Scientist: The surface this nanobody covers is mostly helical, with leucines and isoleucines set among glutamates. It belongs to the N-terminal MTTase domain of RimO, the ribosomal protein uS12 methylthiotransferase of Carboxydothermus hydrogenoformans.

The target is: MKYFILSLGCTKNQADSEVIMGILESKGYVRSLNPEESDLLIVNTCGFIAAAIEESIEEILNLVHLKKPGQKILVAGCLVQREGKELAKHLPEVDLFFTPREINNLDKLLADLGE

The starting binder is: DVQLVESGGGLVQPGGSLRLSCAASGFTSSIRSMGWFRQAPGKEREFIGAISIKYDYLFYAVSEKGRFTISRDNSKNTLYLQMNSLRPEDTAVYYCAASGYSSIFDYLFHYWGQGTLVTVSS

Modelled complex:
């Protein structure tokens, strides 16, 4: 089982991405640099300024465009805290939105998705 | 610079249909998304839907599901809004908007038309 993670924006997001990776690897996932061969596709978004929101939306859409049957898309980060409900309405291909506060519950959230 | 001009608004009976057009001109190669918003009297501007041109991906407001359809022509410089089963509450000024990035949030759209009025009344 493989995961792909894109960490956007700031130093805090990089630290959060490392926690996400640690949790996934503790569950037996292996990092891949190729989203097409990964089972989990993850974007750790930034929502601090307009340009970061724009970049985050573009990268989510890139993963939605690439999504194949059996892949799960996870969207994390500050943009989820800020705009997660609105994003979920418009991006049904995203399987899970979770906030920075929810990172330490990621193993439970993955179990709820059947992972 | 990008200019957007809406057309096709007017008076229509409840249950009727109307097709709005938005012609884009200027530096249109910089546009990555186009969308429709509306503002009824005394209300906040409301998202209807948008298209990401790069990904050919349609965003719709959930409330407009099934009645409104967004499309583009082959030149990709004209956006359409087909509105069916119109109701009096659809009465509003309809705005075309464009951005250099994909978005659904009005504060991320950088170019706006002047609007076209749609009135749904008996």
């Amino acid at each position: 089982m493989k995961y792909f993670i894109l960490s956007l924006g700031c130093t805090k997001n990089q630290a959060d991405s490392e926690v996400i990776m640690g949790i996934l690897e503790s569950k037996g996932y292996v990092r891949s640099l190729n989203p097409e061969e990964s089972d989990l596709l993850i974007v750790n978004t930034c929502g601090f300024i307009a340009a970061a929101i724009e970049e985050s939306i573009e990268e989510i859409l890139n993963l939605v465009h690439l999504k194949k049957p059996g892949q799960k898309i996870l969207v994390a980060g500050c943009l989820v805290q800020r705009e997660g409900k609105e994003l979920a309405k418009h991006l049904p291909e995203v399987d899970l939105f979770f906030t920075p506060r929810e990172i330490n519950n990621l193993d439970k959230l993955l179990a709820d998705l059947g992972e | 610079d990008v200019q957007l001009v809406e057309s096709g608004g007017g008076l229509v009976q409840p249950g009727g249909s109307l097709r709005l057009s938005c012609a884009a001109s200027g530096f249109t190669s910089s546009i990555r998304s186009m969308g429709w918003f509306r503002q009824a009297p005394g209300k906040e501007r409301e998202f209807i839907g948008a298209i990401s041109i790069k990904y050919d991906y349609l965003f719709y407001a959930v409330s407009e599901k099934g009645r409104f359809t967004i499309s583009r022509d082959n030149s990709k410089n004209t956006l359409y809004l087909q509105m069916n089963s119109l109701r009096p509450e659809d009465t509003a000024v309809y705005y075309c908007a464009a951005s250099g990035y994909s978005s659904i949030f009005d504060y991320l759209f950088h170019y706006w038309g002047q609007g076209t009025l749609v009135t749904v009344s008996s």

How do they meet?

Colleague: All structures and binding effects here are model predictions, not experimental findings. Numbering runs sequentially along each chain, without an antibody scheme. The binder's CDR2 loop lays Tyr55, Tyr57 and Phe59 around target Leu61. Its CDR3 loop sets Phe105 against target Ile57 and Leu87, and Leu108 against target Ala50, Ile53 and Glu54. Each round modifies the reference, our best binder so far.

Scientist: True or false: S52V+Y55K+Y101H binds less tightly than the start.

Colleague: True, far less tightly, by prediction. Binder Tyr55 originally rests on target Leu61, Asn62 and His65, Ser52 grazes Leu61, and Tyr101 meets target Glu54. The variant cannot be placed reliably, and no single substitution can be blamed.

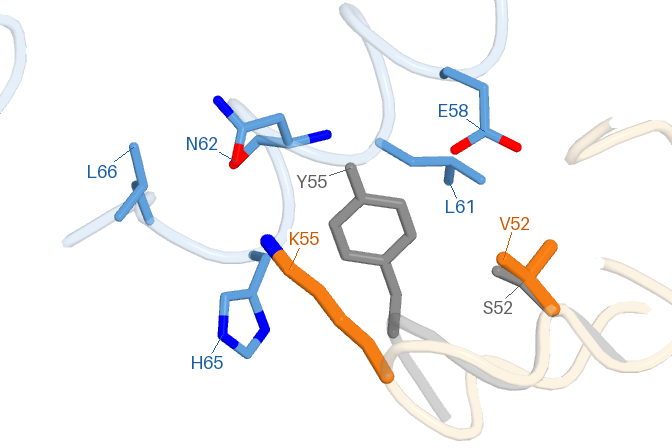
Y55K and S52V overlaid on the earlier pose near target Leu61 and His65, with old side chains gray, new ones orange and target residues blue. These views use one predicted model apiece and draw its polar contacts as dashes; only those that persist from model to model count as bonds in the text.

Scientist: Explain what Y101N+S102T+H110T does to binding.

Colleague: It greatly impairs predicted binding. In the reference, binder Ser102 hydrogen-bonds to target Glu58 through backbone and side chain, while Tyr101 and His110 sit by target Glu54. What replaces these contacts is uncertain.

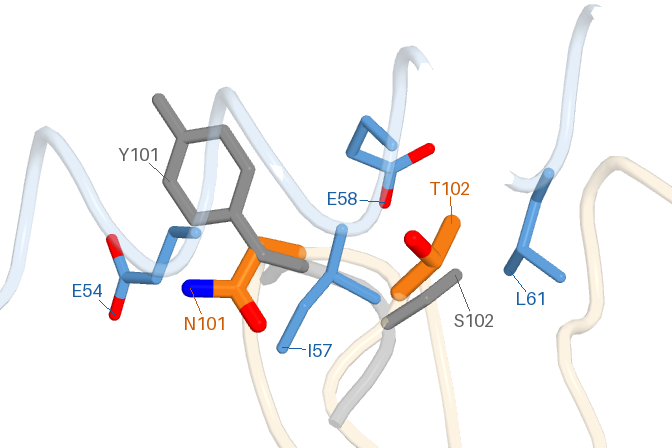
S102T and Y101N overlaid on the earlier pose near target Glu54 and Glu58.

Scientist: Would S102P help or hurt?

Colleague: Hurt, the model says. Proline touches target Ile57, Glu58 and Leu61 but has no hydroxyl or backbone NH. Losing serine's hydrogen bonds probably outweighs a new salt bridge from binder Arg32 to Glu58.

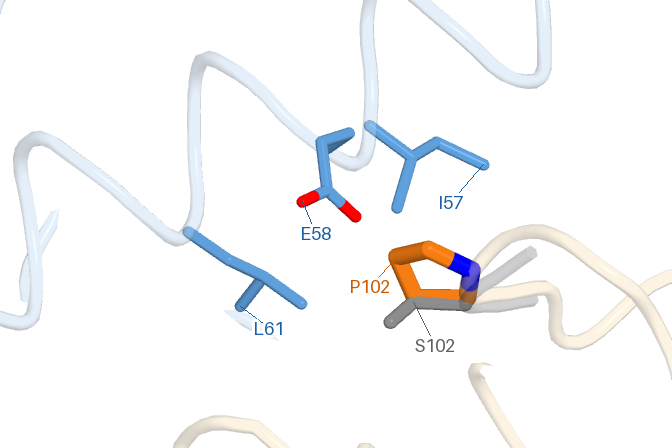
S102P beside target Ile57, Glu58 and Leu61.

Scientist: True or false: Y101F+F105I+L108F weakens binding.

Colleague: True, and the predicted loss is large, with no dependable pose. Reshaping three CDR3 side chains may spoil their fit around target Ile53, Glu54 and Ile57, though all the replacements are hydrophobic.

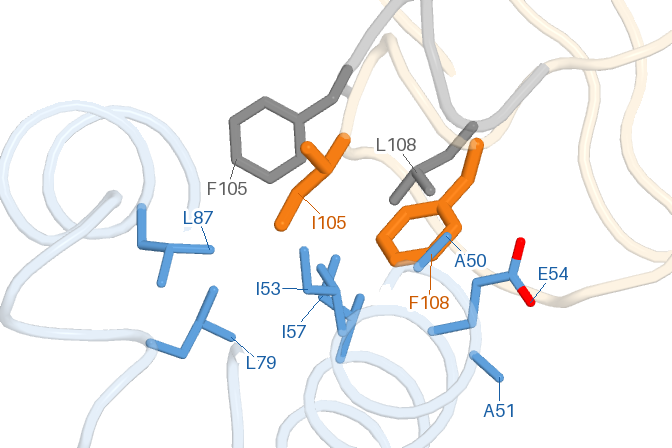
F105I and L108F overlaid on the earlier pose near target Ile53, Ile57 and Leu87.

Scientist: What does F105L do?

Colleague: It impairs modelled binding and leaves the placement uncertain. The phenylalanine ring spans target Ile57, Glu83, Glu86 and Leu87, a space leucine probably fills less well.

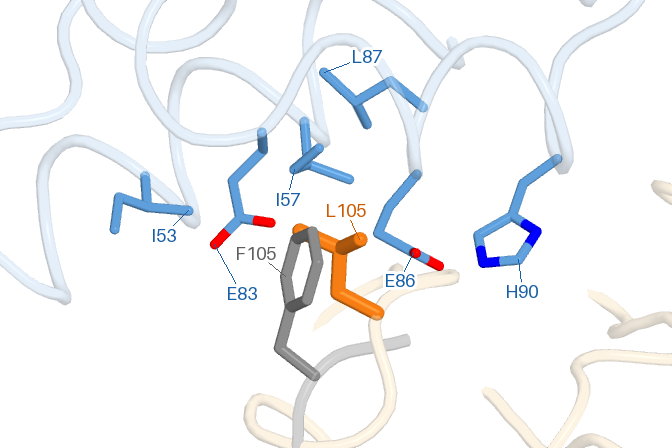
F105L among target Ile57, Glu83 and Leu87.

Scientist: Would Y57R help or hurt?

Colleague: It is predicted to help, and becomes the reference. The tyrosine lies against target Leu61, Val64 and Leu91 and hydrogen-bonds to Glu93. Arginine gives up that packing, keeps a bond to the target's His90 backbone and forms a salt bridge with Glu93. Binder Lys54 also pairs with target Glu58, so charge pairing may outweigh hydrogen bonds lost elsewhere.

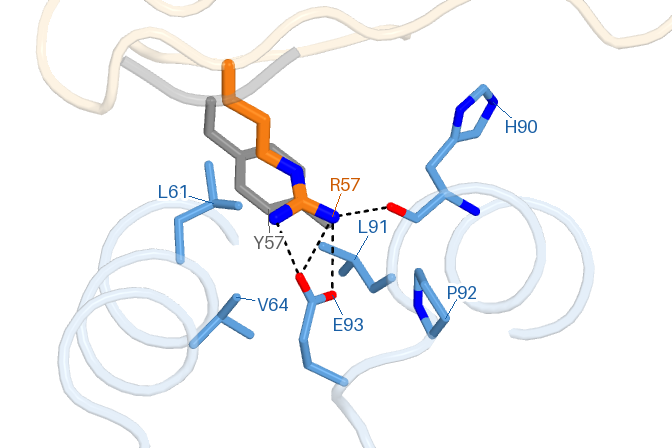
Y57R near target His90 and Glu93.

Scientist: True or false: R57K+I104F+H110K binds less tightly than this reference.

Colleague: False; predicted binding is roughly equal, so the reference stays. Binder Lys57 keeps the bridge to target Glu93, and Phe104 reaches beyond target His90 to Leu87 and Leu91. Hydrogen bonds to the target's His90 backbone and Glu54 disappear, perhaps cancelling that gain.

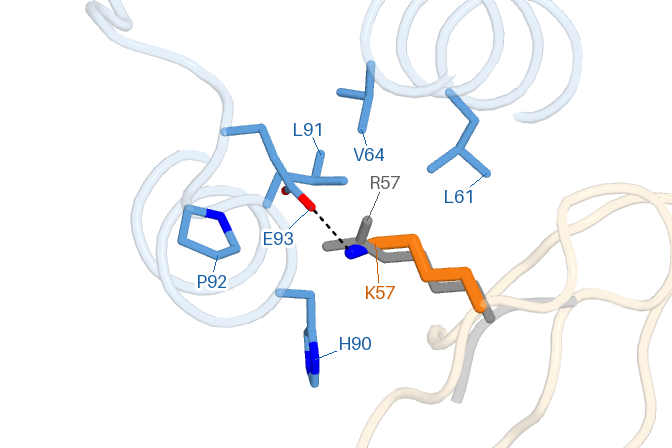
R57K near target Leu61, His90 and Glu93.

Scientist: Explain the effect of R32E+Y101N+L108I.

Colleague: Computed binding falls sharply, with no trustworthy pose. Binder Arg32, in CDR1, has no lasting contact, while Tyr101 and Leu108 both touch target Glu54. Disturbed packing or added negative charge near an acidic surface could be responsible.

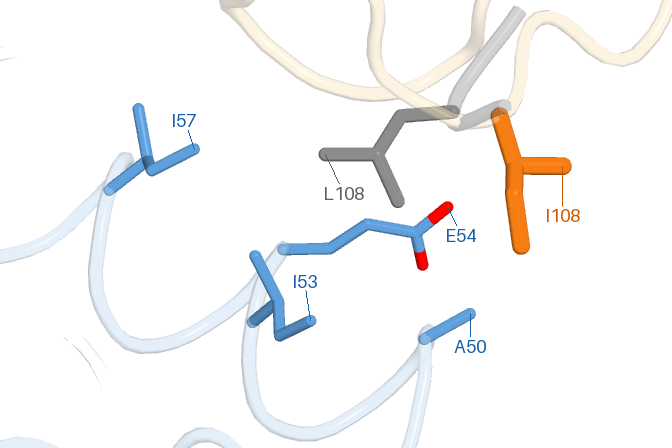
L108I overlaid on the earlier pose near target Ala50, Ile53 and Glu54.

Scientist: Does S52I help or hurt?

Colleague: It hurts predicted binding badly. Isoleucine reaches target Leu61, where serine has no stable contact, while hydrogen bonds from binder Tyr55 and Ser102 to target Glu58 rearrange. These shifts do not readily explain so large a loss.

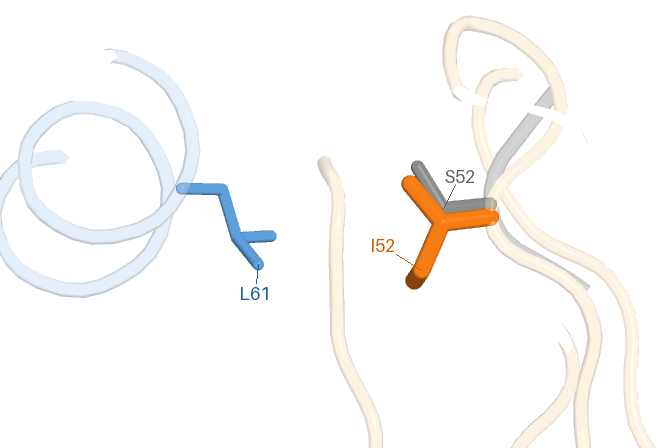
S52I beside target Leu61.

Scientist: True or false: Y55F loosens binding.

Colleague: False; it is modelled as about equal, and is not kept. The ring still covers target Leu61, Asn62 and His65 without tyrosine's hydrogen bonds to Glu58, suggesting that the hydroxyl is dispensable.

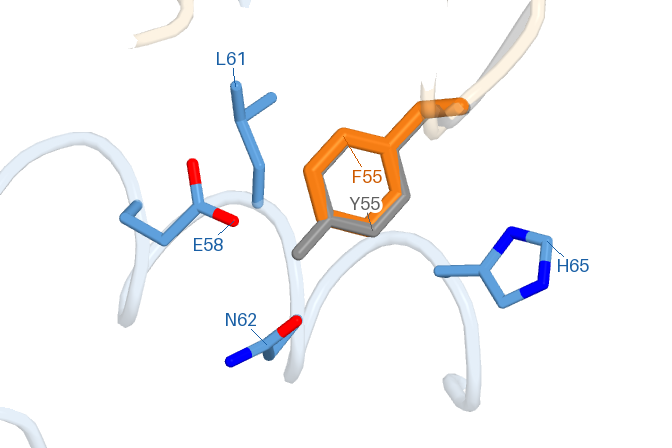
Y55F against target Glu58, Leu61, Asn62 and His65.

Scientist: What does F105R do to binding?

Colleague: It severely impairs predicted binding, leaving no credible pose. Although target Glu83 and Glu86 border the original ring, so do Ile57 and Leu87, which probably make poor neighbours for a charge.

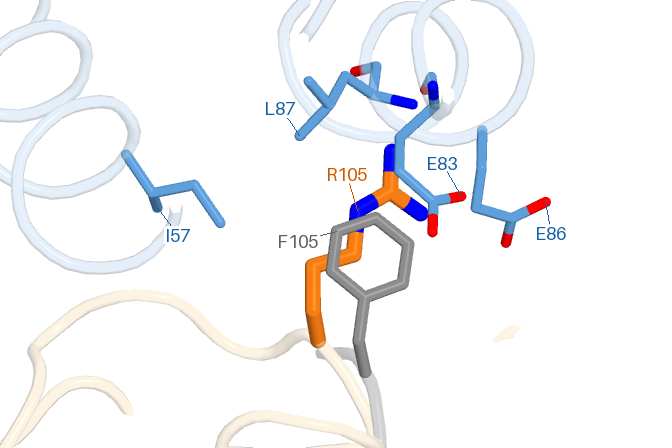
F105R overlaid on the earlier pose among target Ile57, Glu83, Glu86 and Leu87.

Scientist: Would Y55H+Y101N+S102N help or hurt?

Colleague: Hurt, heavily, in the prediction. The original residues engage target Glu54, Glu58 and the helix beyond from two binder loops. With the new geometry unresolved, the cause stays open.

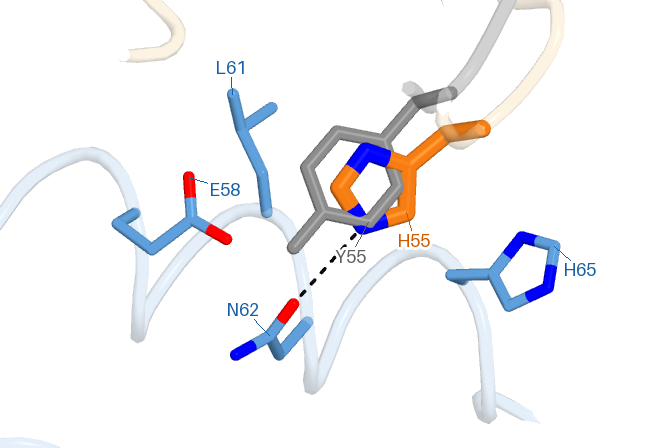
Y55H near target Glu58, Leu61 and His65.

Scientist: True or false: Y101N+I104Q+L108V binds less tightly.

Colleague: True, by a wide computed margin, and its position is unclear. Binder Ile104, against target His90, turns polar, while Tyr101 and Leu108 shrink beside target Glu54. Together they may remove too much packing.

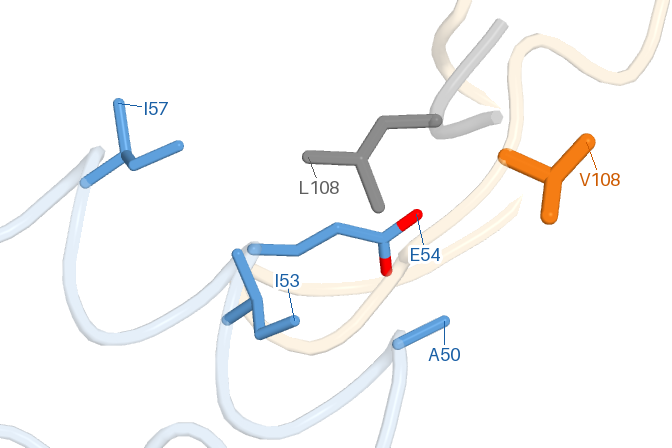
L108V overlaid on the earlier pose near target Ala50, Ile53 and Glu54.

Scientist: Explain what Y107H does.

Colleague: It strongly impairs expected binding, with no convincing placement. Binder Tyr107 leans on target Arg82 and Glu83 and hydrogen-bonds to the latter. Histidine may be too short to do both jobs.

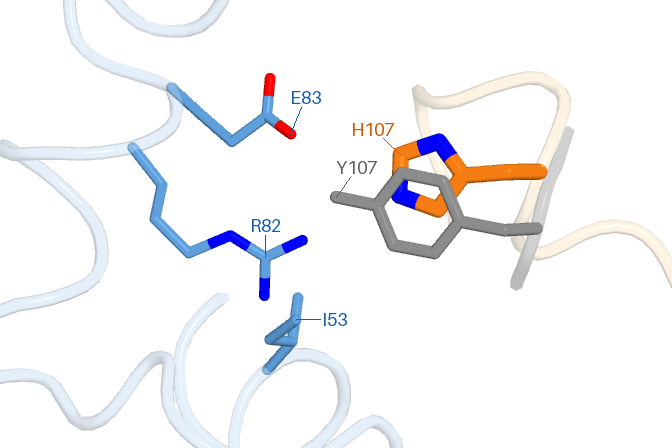
Y107H near target Ile53, Arg82 and Glu83.

Scientist: Would Y101R help or hurt?

Colleague: Hurt, with a large predicted loss. Arginine keeps tyrosine's contact with target Glu54 and adds a salt bridge. However, binder Phe59, Ser102 and Tyr107 lose contacts with target His90, Glu58 and Arg82, respectively, so the local gain may unsettle the wider fit.

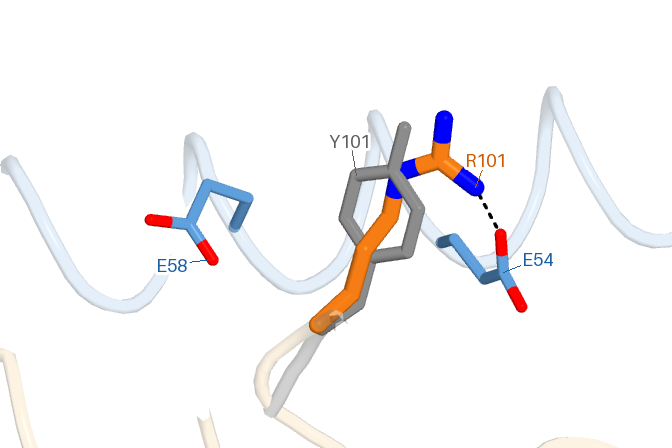
Y101R beside target Glu54 and Glu58.

Scientist: True or false: S52I+Y55F+Y101G binds less tightly.

Colleague: False; it is predicted to bind far more tightly, and becomes the reference. Binder Ile52 and Phe55 both meet target Leu61. Gly101 scarcely reaches target Glu54, which now hydrogen-bonds to binder Ser99 instead of His110, and binder Ser102 bonds to target Glu58 by its side chain instead of its backbone. Since S52I alone hurts and Y55F is neutral, glycine may let the loops settle around them, but no variant tests Y101G alone.

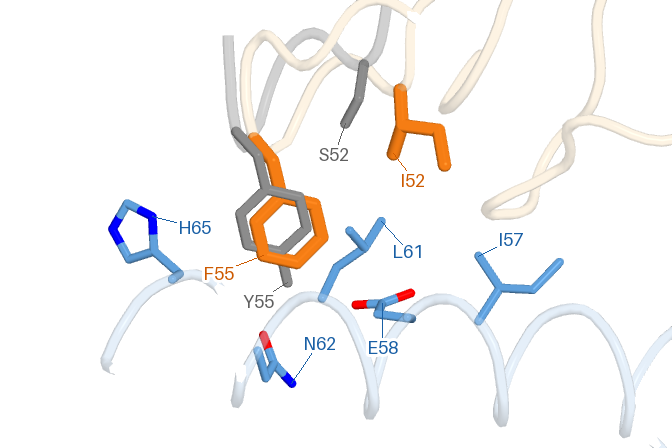
Y55F and S52I near target Glu58, Leu61 and His65.

Scientist: What does S103K do?

Colleague: It greatly weakens modelled binding. Serine only brushes target Glu54, whereas lysine forms a salt bridge with it. Binder Ser99 loses its bond to that glutamate, and Ile52 and Phe55 lose some packing, suggesting that lysine displaces a better arrangement.

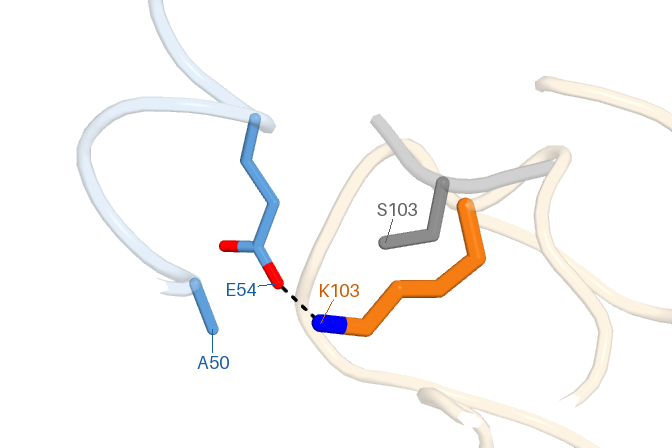
S103K near target Ala50 and Glu54.

Scientist: Would R57K+G101R+I104F help or hurt?

Colleague: Hurt, according to the model. Binder Lys57 keeps the bridge to target Glu93 but drops the His90 backbone bond, Phe104 stays on that histidine, and Arg101 gains a bridge to target Glu54. The cost may lie in binder Ile52, Phe55 and Ser99 releasing target Leu61, His65 and Glu54, respectively.

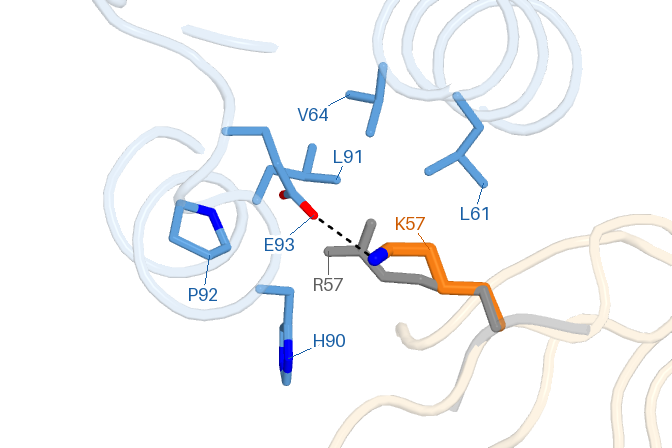
R57K beside target Leu61, His90 and Glu93.

Scientist: True or false: F55L weakens binding.

Colleague: True, markedly so in the prediction. Phenylalanine covers target Glu58, Leu61, Asn62 and His65, but leucine reaches only Leu61. Binder Lys54 and Ser102 also lose their bonds to Glu58, so the ring probably supports its neighbours.

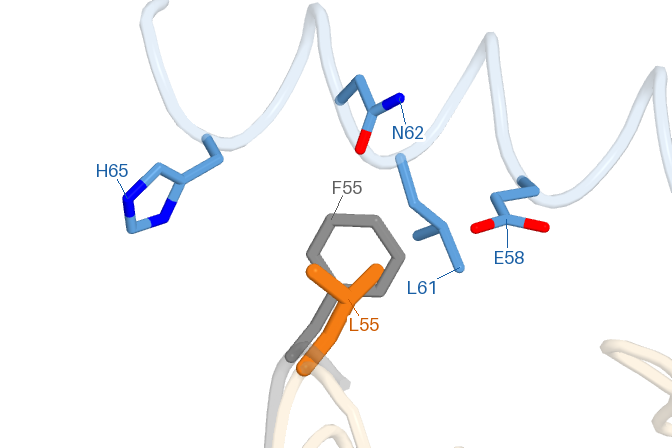
F55L near target Glu58, Leu61, Asn62 and His65.

Scientist: Which design is best overall?

Colleague: The one carrying S52I+Y55F+Y57R+Y101G, with a confidently modelled interface and far better predicted binding than the start. Its sequence is: DVQLVESGGGLVQPGGSLRLSCAASGFTSSIRSMGWFRQAPGKEREFIGAIIIKFDRLFYAVSEKGRFTISRDNSKNTLYLQMNSLRPEDTAVYYCAASGGSSIFDYLFHYWGQGTLVTVSS

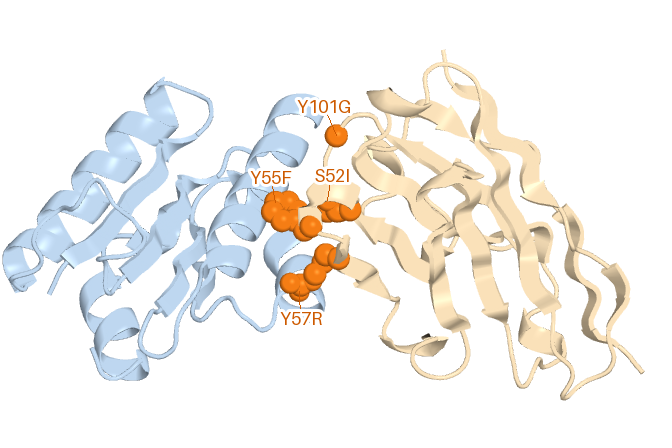
The final complex, with the target pale blue, the binder pale orange and side chains that differ from the start as orange spheres.

Scientist: What does this target want from a binder?

Colleague: The predictions favor broad rings on its helices and polar partners for its glutamates. In CDR2, that means phenylalanine or tyrosine at 55 over target Leu61 and His65, with binder Arg57 and Lys54 pairing with target Glu93 and Glu58. In CDR3, they favor keeping Phe105 against target Ile57 and Leu87, Tyr107 at target Glu83 and Ser102 at target Glu58. Binder Leu108 probably belongs too, though it never changes alone, and Ile52 is favored only alongside Phe55 and Gly101.

They disfavor leucine at binder positions 55 and 105, arginine at 105, histidine at 107 and proline at 102. They also warn against long positive side chains at 101 or 103, whose salt bridges to target Glu54 come with lost contacts elsewhere.